Engineer: Which surface of the target does the binder cover?

Analyst: A largely hydrophobic patch of Helicobacter pylori triose-phosphate isomerase, made of a helical stretch, neighbouring strands and loops. All structures and outcomes here are computed, and none is measured.

Engineer: The target sequence is MTKIAMANFKSAMPIFKSHAYLKELEKTLKPQHFDRVFVFPDFLGLLPNAFLHFTLGAQNAYPKDCGAFTGEITSKHLEELKIHTLLIGHSERRALLKESPSFLKEKFDFFKGKNFKIVYCIGEDLTTREKGFKAVKEFLNEQLENIDLNYSNLIVAYEPIWAIGTKKKRVFRRYLPHAWFFKTNLKSKNALIVWGEREYAKR

The starting nanobody, numbered sequentially along its chain, is EVQLVESGGGLVQTGGSLRLSCTASGSTDNIMLMGWYRQVPGTQYELVAGIILGRIKIYEDSVKGRFTISRDNAKNTLYLQMNSLKPEDTGMYYCAGRLFDTGEYSWGQGTQVTVSS

In silico complex, binder last:
């Protein structure tokens, strides 16, 4: 069973604290804890990707190489930083930034064409969960409908509403704020589905 | 609570075929992934084939084109059609379901598949 750790910093880390954090994490993270570790600082919290013990990814990018897209981060910026891993479809972007299914498909197809590793996020809202697991399955299938599930660099991340966090790896808890930990039952390189286990502040 | 009952294992010659069946009962709507696992030498289990969210089929690379997974939703039964069997396919095959509410697995008892040369 493959063990994957992912840490999404969201917009919670000061810029230089993020930089110092990444450098310290490289020194302290031991490979035997997880098979793969991904870290997603906000764009200003990124460094050039020269790390051996984890993979840097971007929380978002606009689906263009470059151009007249004031304020947007593009593939050319990420490639200059040696970053080839991207989150697409995070629940906060769907809910707060109103990213539509068609826009998420545009992002997916563009970054697939750039051979990026894509972490595609799925998850139901509370209203859907209250309707039962049949409704949850339909909701999740709709989120996946327009995505090439055969893409070899695809990870699908499921973030359930009532995920029970664990006190796994005290070192990771101190160094991976807002982290969630994944276990996967797949050895396949394709369409890897990971189950999100969130850490709660209180148990 | 989910219960899984397997059947269909047995002894077959190289190049032969078997069909495994797994019937789920109980809170079956709680199953996110339903699949077949085989034990790799040592302590690991590997997913051989699975159905995610009732429709997305996945296969281990070594079985693609030889094995076909299917599901009868009315009977809550998962099938694994295994064709062109090889000696390296020999092992204990388990039906498993990963549950939405806990993220934990419910396992069947296992069924032995033996492929003779």
């Amino acid at each position: 069973m493959t063990k994957i750790a992912m840490a999404n910093f969201k917009s919670a880390m000061p810029i230089f604290k993020s930089h110092a954090y990444l450098k310290e994490l490289e020194k302290t993270l031991k490979p035997q804890h997880f098979d793969r570790v991904f870290v997603f600082p906000d764009f200003l919290g990124l460094l050039p990707n020269a790390f051996l013990h984890f993979t840097l990814g971007a929380q978002n990018a606009y689906p263009k190489d470059c151009g007249a897209f004031t304020g947007e981060i593009t593939s050319k910026h990420l490639e200059e930083l040696k970053i080839h891993t991207l989150l697409i479809g995070h629940s906060e972007r769907r809910a707060l930034l109103k990213e539509s299914p068609s826009f998420l498909k545009e992002k997916f197809d563009f970054f697939k064409g750039k051979n990026f590793k894509i972490v595609y996020c799925i998850g139901e809202d509370l209203t859907t969960r209250e309707k039962g697991f049949k409704a949850v399955k339909e909701f999740l299938n709709e989120q996946l409908e327009n995505i090439d599930l055969n893409y070899s660099n695809l990870i699908v991340a499921y973030e359930p509403i009532w995920a029970i966090g664990t006190k796994k790896k005290r070192v990771f808890r101190r160094y991976l704020p807002h982290a969630w930990f994944f276990k996967t039952n797949l050895k396949s390189k394709n369409a890897l589905i990971v189950w999100g286990e969130r850490e709660y502040a209180k148990r | 609570e989910v219960q899984l009952v397997e059947s269909g294992g047995g002894l077959v010659q190289t190049g032969g075929s078997l069909r495994l069946s797994c019937t789920a009962s109980g809170s079956t709507d709680n199953i996110m992934l339903m699949g077949w696992y085989r034990q790799v030498p040592g302590t690991q289990y590997e997913l051989v084939a699975g159905i995610i969210l009732g429709r997305i089929k996945i296969y281990e690379d070594s079985v693609k084109g030889r094995f076909t997974i299917s599901r009868d939703n009315a009977k809550n039964t998962l099938y694994l059609q295994m064709n062109s069997l090889k000696p390296e396919d020999t092992g204990m095959y388990y039906c498993a379901g990963r549950l939405f509410d806990t993220g934990e697995y419910s396992w069947g008892q296992g069924t032995q598949v033996t492929v003779s040369s």

Where do they meet?

Analyst: The binder's Phe100 lies against target Phe133, Val136, Lys137, Leu140, Tyr158 and Trp195. CDR1 meets Phe133 and Lys137, while CDR2 reaches from Leu140 to Leu149. This design is our first template, the running best against which each mutant is compared.

Engineer: What does I52N/L99F/G103S do, across CDR2 and CDR3?

Analyst: It is predicted to impair binding severely, and no reliable pose emerges. In the template, binder Ile52 rests on target Ile193, while Leu99 and Gly103 graze target Trp195. Polar asparagine may suit that greasy spot poorly, but the three replacements cannot be separated.

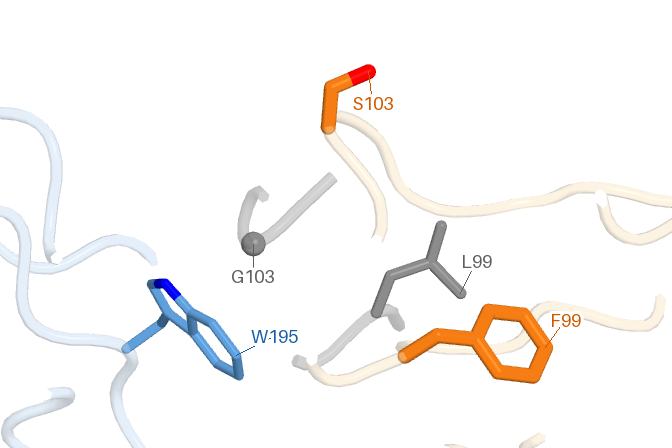
G103S and L99F near target Trp195, overlaid on the earlier pose, with old side chains gray, new ones orange and target residues blue. The close-ups each come from a single predicted structure, whose polar contacts are dashed; the text follows the consensus of the predictions, so the two can differ.

Engineer: And I56F, in CDR2?

Analyst: The modelled interface improves. Binder Ile56 touches only target Leu149, whereas phenylalanine also reaches Asn141, Leu144 and Glu145. The ring probably covers more hydrophobic surface, though backbone hydrogen bonds elsewhere also change. This becomes the template.

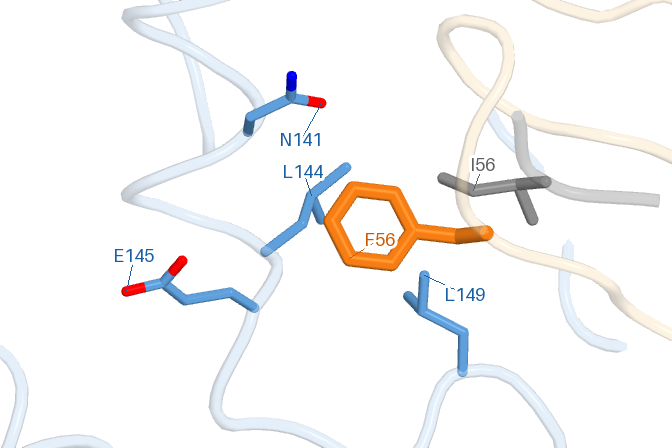
I56F with target Asn141, Leu144, Glu145 and Leu149.

Engineer: What about L53R, in the same loop?

Analyst: That mutant is far less likely to bind, by the model, and has no dependable pose. Binder Leu53 sits against target Lys137, Leu140 and Asn141, where a long, positive side chain plausibly fits badly.

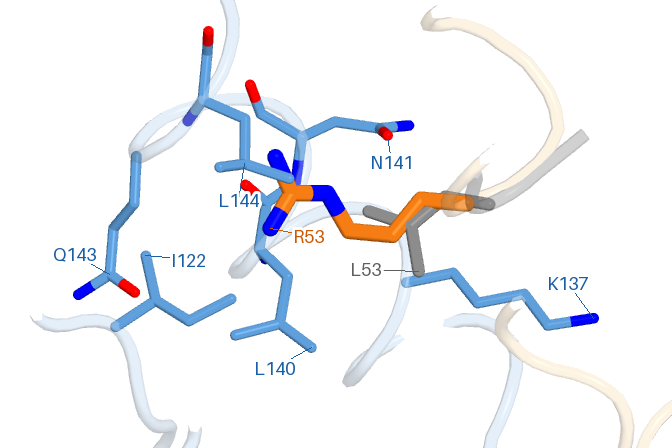
L53R overlaid on the earlier pose, near target Lys137, Leu140 and Asn141.

Engineer: How does D101H/Y105R fare, in CDR3?

Analyst: It is predicted to be strongly deleterious, with the binder's placement left uncertain. Binder Asp101 brushes target Arg129, and Tyr105 rests on target Leu186. Losing an acid and adding a base may be unfavorable near Arg129, but either replacement could be responsible.

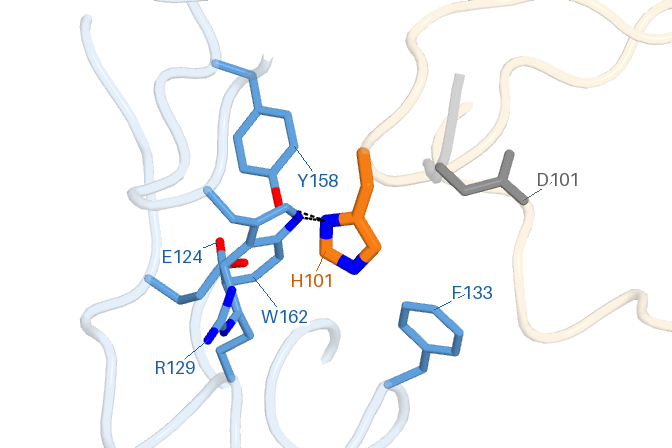
D101H with target Arg129, Phe133 and Trp162.

Engineer: Next is I52F/I58L/R98L, in CDR2 and CDR3.

Analyst: This is predicted to strengthen binding. Binder Phe52 keeps target Ile193 and adds Leu144 and Val156. Position 58 leaves target Leu149 and Asn150, and position 98 loses its backbone-directed hydrogen bonds to target Lys183 and Ile193, while binder Glu104 gains a salt bridge with Lys183. Fuller hydrophobic packing may outweigh the losses, though no replacement is isolated. All three enter the template.

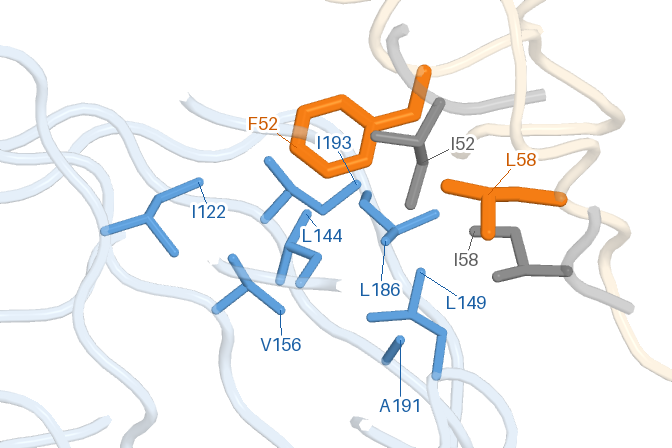
I52F and I58L with target Leu144, Leu149, Val156 and Ile193.

Engineer: What happens with F56I/G103L/Y105P?

Analyst: It is predicted to be neutral, so the template stays. The pose shifts, and binder Leu103 gains target Tyr158. However, Ile56 gives up target Leu144, and Pro105 loses tyrosine's contacts with target Met1 and Asn185. Gains and losses may cancel.

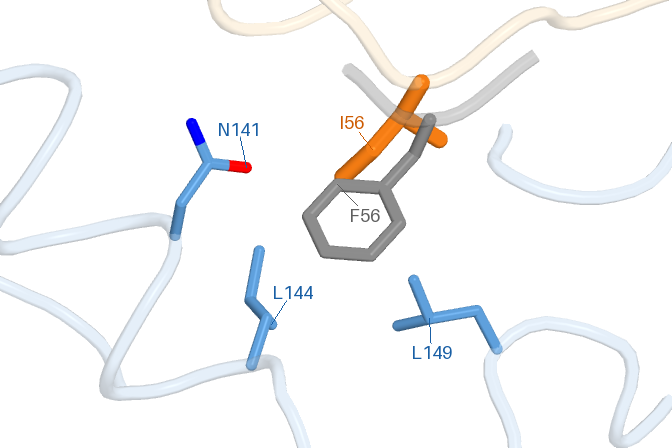
F56I with target Asn141, Leu144 and Leu149.

Engineer: And G103L/Y105F?

Analyst: This pair is predicted to be beneficial and joins the template. In a shifted pose, binder Leu103 again reaches target Tyr158, which glycine cannot do. Phe105 keeps target Met1 but loses the hydrogen bond to Asn185. Comparison with the previous mutant suggests that keeping a ring at 56, 105 or both matters.

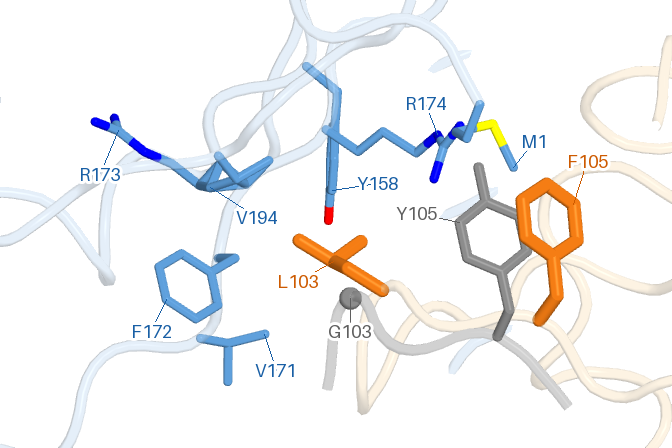
G103L and Y105F with target Met1 and Tyr158.

Engineer: What does L53Q do?

Analyst: The modelled interface deteriorates sharply. Binder Leu53 contacts target Leu140 and Asn141, with a backbone hydrogen bond to the latter; glutamine touches only Lys137. As the pose moves, binder Phe56 loses target Leu144 and Leu103 loses Tyr158. A polar amide seems a poor partner for Leu140.

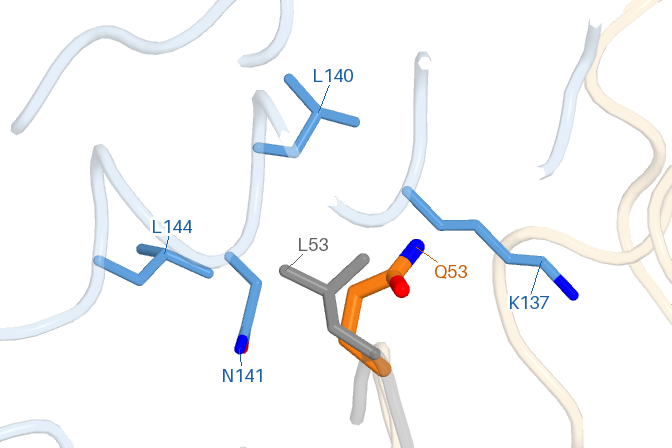
L53Q with target Lys137, Leu140 and Asn141.

Engineer: How about N30Y/R55S, in CDR1 and CDR2?

Analyst: It is predicted to weaken binding greatly. Binder position 30 still meets target Phe133, and 55 still grazes Asn141, so the local contacts explain little. The pose shifts, however, taking binder Leu53 off target Asn141 and Phe100 off Lys137.

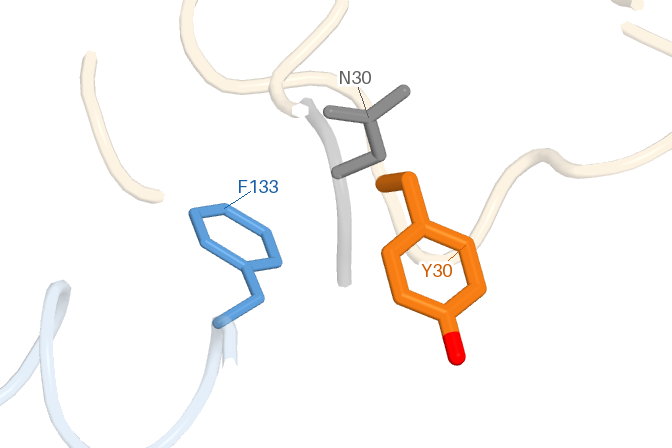
N30Y with target Phe133.

Engineer: And I31L/F52V/Y59G, in those same loops?

Analyst: By the model, this mutant is much less likely to bind. Binder Val52 touches target Ile193 instead of Leu144, and the pose moves. Leu31 and Gly59 gain backbone hydrogen bonds to target Lys137 and Asn190, apparently without compensating. The lost ring is one plausible cause.

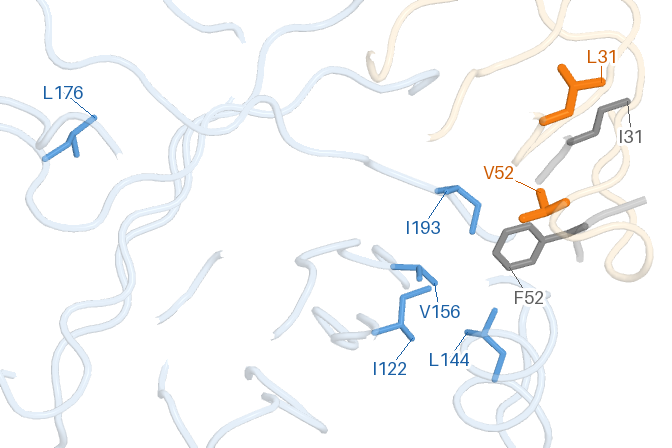
F52V and I31L with target Leu144, Val156 and Ile193.

Engineer: What does F105G do alone?

Analyst: It is predicted to impair binding. Binder Phe105 lies against target Met1, while glycine makes no lasting contact. That suggests the ring supplies useful packing, though glycine may also loosen the loop.

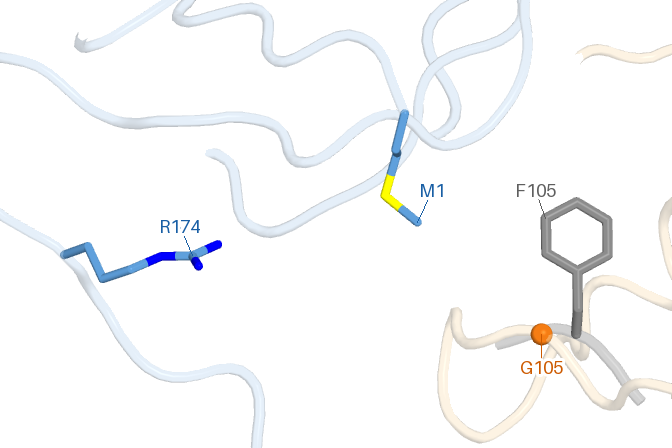
F105G with target Met1 and Arg174.

Engineer: What about F52D/F100M?

Analyst: The pair is predicted to be highly deleterious, and the model finds no convincing pose. Aspartate replaces the binder ring beside target Leu144 with a charge. Flexible methionine replaces the ring contacting target Phe133, Val136, Lys137, Leu140 and Tyr158. Either could be costly.

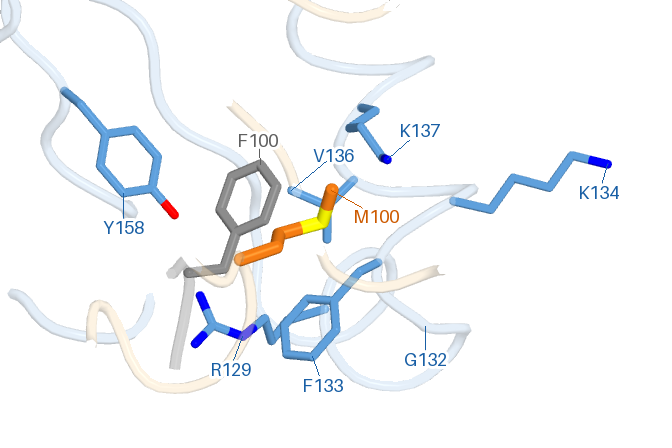
F100M overlaid on the earlier pose, near target Phe133, Val136, Lys137 and Tyr158.

Engineer: And N30H/L58G, in CDR1 and CDR2?

Analyst: Binding is predicted to weaken substantially. Binder His30 keeps target Phe133, and Gly58 skims target Leu186 and Lys187 where leucine has no stable contact. The pose shifts, but these contacts do not account for the decline.

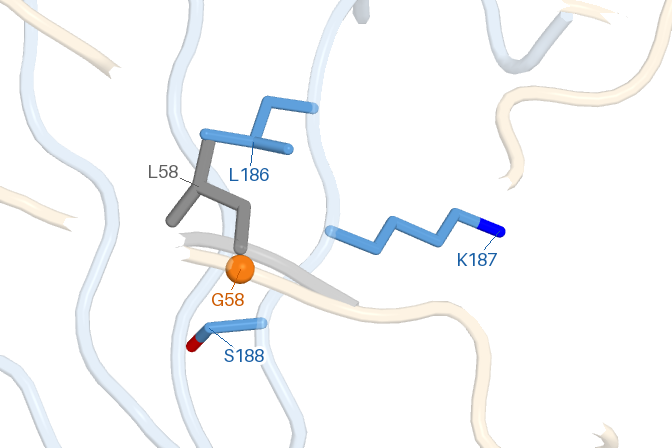
L58G with target Leu186, Lys187 and Ser188, the old binder overlaid on the new pose.

Engineer: How does F52L fare?

Analyst: It is predicted to be deleterious. Binder Phe52 sits against target Leu144, whereas leucine only brushes Leu144 and Ile193. The pose shifts, and binder Leu53 loses its hydrogen bond to target Asn141. Hydrophobicity alone seems insufficient here; the ring's size or shape probably counts.

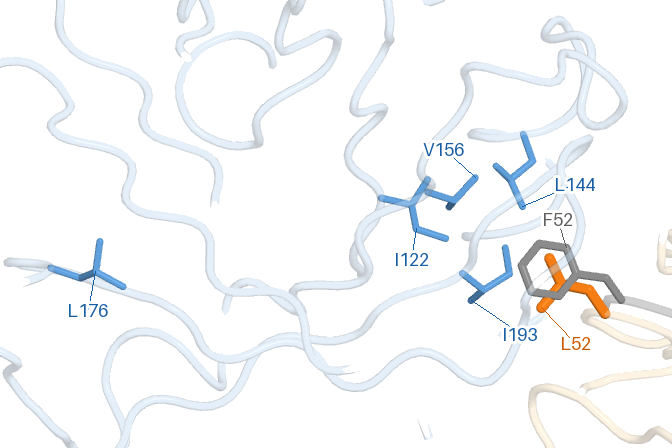
F52L with target Leu144, Val156 and Ile193.

Engineer: What does I31E/L58I do?

Analyst: The modelled interface deteriorates. Binder Glu31 gains a backbone hydrogen bond to target Lys137, which isoleucine only grazes, and neither residue at 58 holds a contact. The pose moves, but the contacts offer no clear reason for the loss.

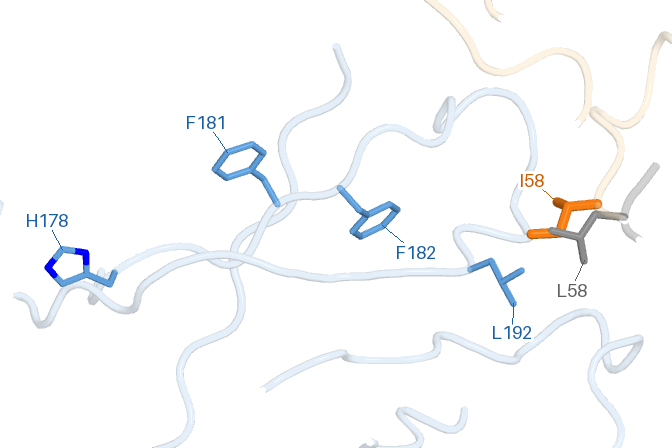
L58I with target Phe181, Phe182 and Leu192.

Engineer: And L53F?

Analyst: This is predicted to impair binding markedly. The binder adopts a different pose, with Phe53 on target Phe133, Val136, Lys137 and Leu140, and away from Asn141. Since arginine and glutamine also fare badly, the site appears to need leucine's shape as well as its nonpolar character.

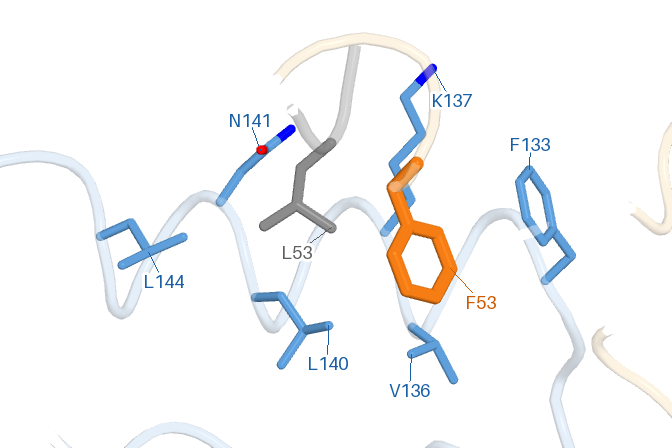
L53F with target Phe133, Val136, Lys137, Leu140 and Asn141.

Engineer: What about D101L, in CDR3?

Analyst: The model makes it less likely to bind. Either binder side chain only skims target Arg129 and Phe133, but the pose shifts and binder Leu53 loses its hydrogen bond to target Asn141. Aspartate may offer a favorable charge near Arg129, which would also fit D101H/Y105R.

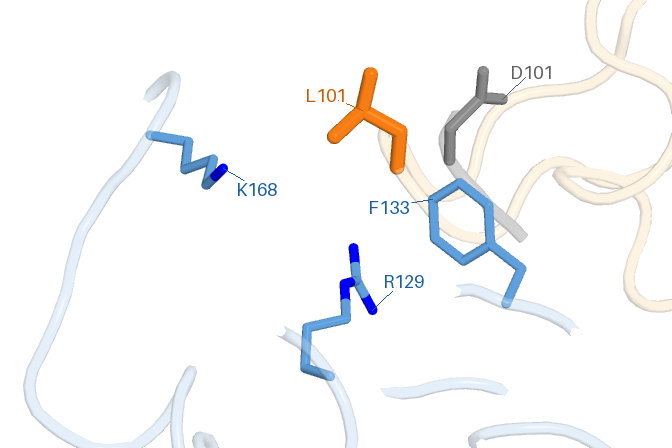
D101L with target Arg129, Phe133 and Lys168.

Engineer: Which design comes out best overall?

Analyst: The template carrying I52F/I56F/I58L/R98L/G103L/Y105F. It is far more likely to bind than the start, by the model, and its predicted interface is confident.

Its sequence is EVQLVESGGGLVQTGGSLRLSCTASGSTDNIMLMGWYRQVPGTQYELVAGIFLGRFKLYEDSVKGRFTISRDNAKNTLYLQMNSLKPEDTGMYYCAGLLFDTLEFSWGQGTQVTVSS

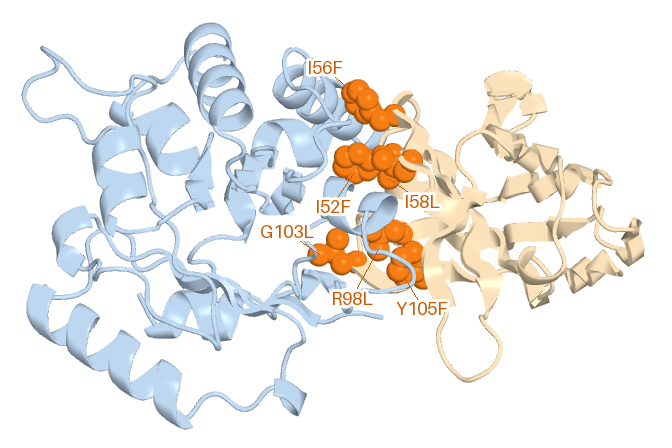
The final complex, with the target pale blue, the binder pale orange and side chains that differ from the start as orange spheres.

Engineer: So what does this target want from a binder?

Analyst: The predictions favor well-fitted hydrophobic side chains. In CDR2, that means phenylalanines at 52 and 56 against target Leu144, the latter also reaching Leu149, and leucine at 53 against Leu140 and Asn141. In CDR3, Phe100 spans the target helix and Tyr158, Leu103 joins it on Tyr158, and Phe105 covers Met1. The cases for 100 and 103 rest on contacts and combined replacements.

At the edges, the favored design keeps binder Asp29 in a salt bridge with target Lys137, Asn30 on Phe133, Met32 on Tyr158 and Asp101 near Arg129. The predictions argue against smaller side chains at 52 or 56, glycine at 105, leucine at 101, and polar, charged or aromatic replacements at 53.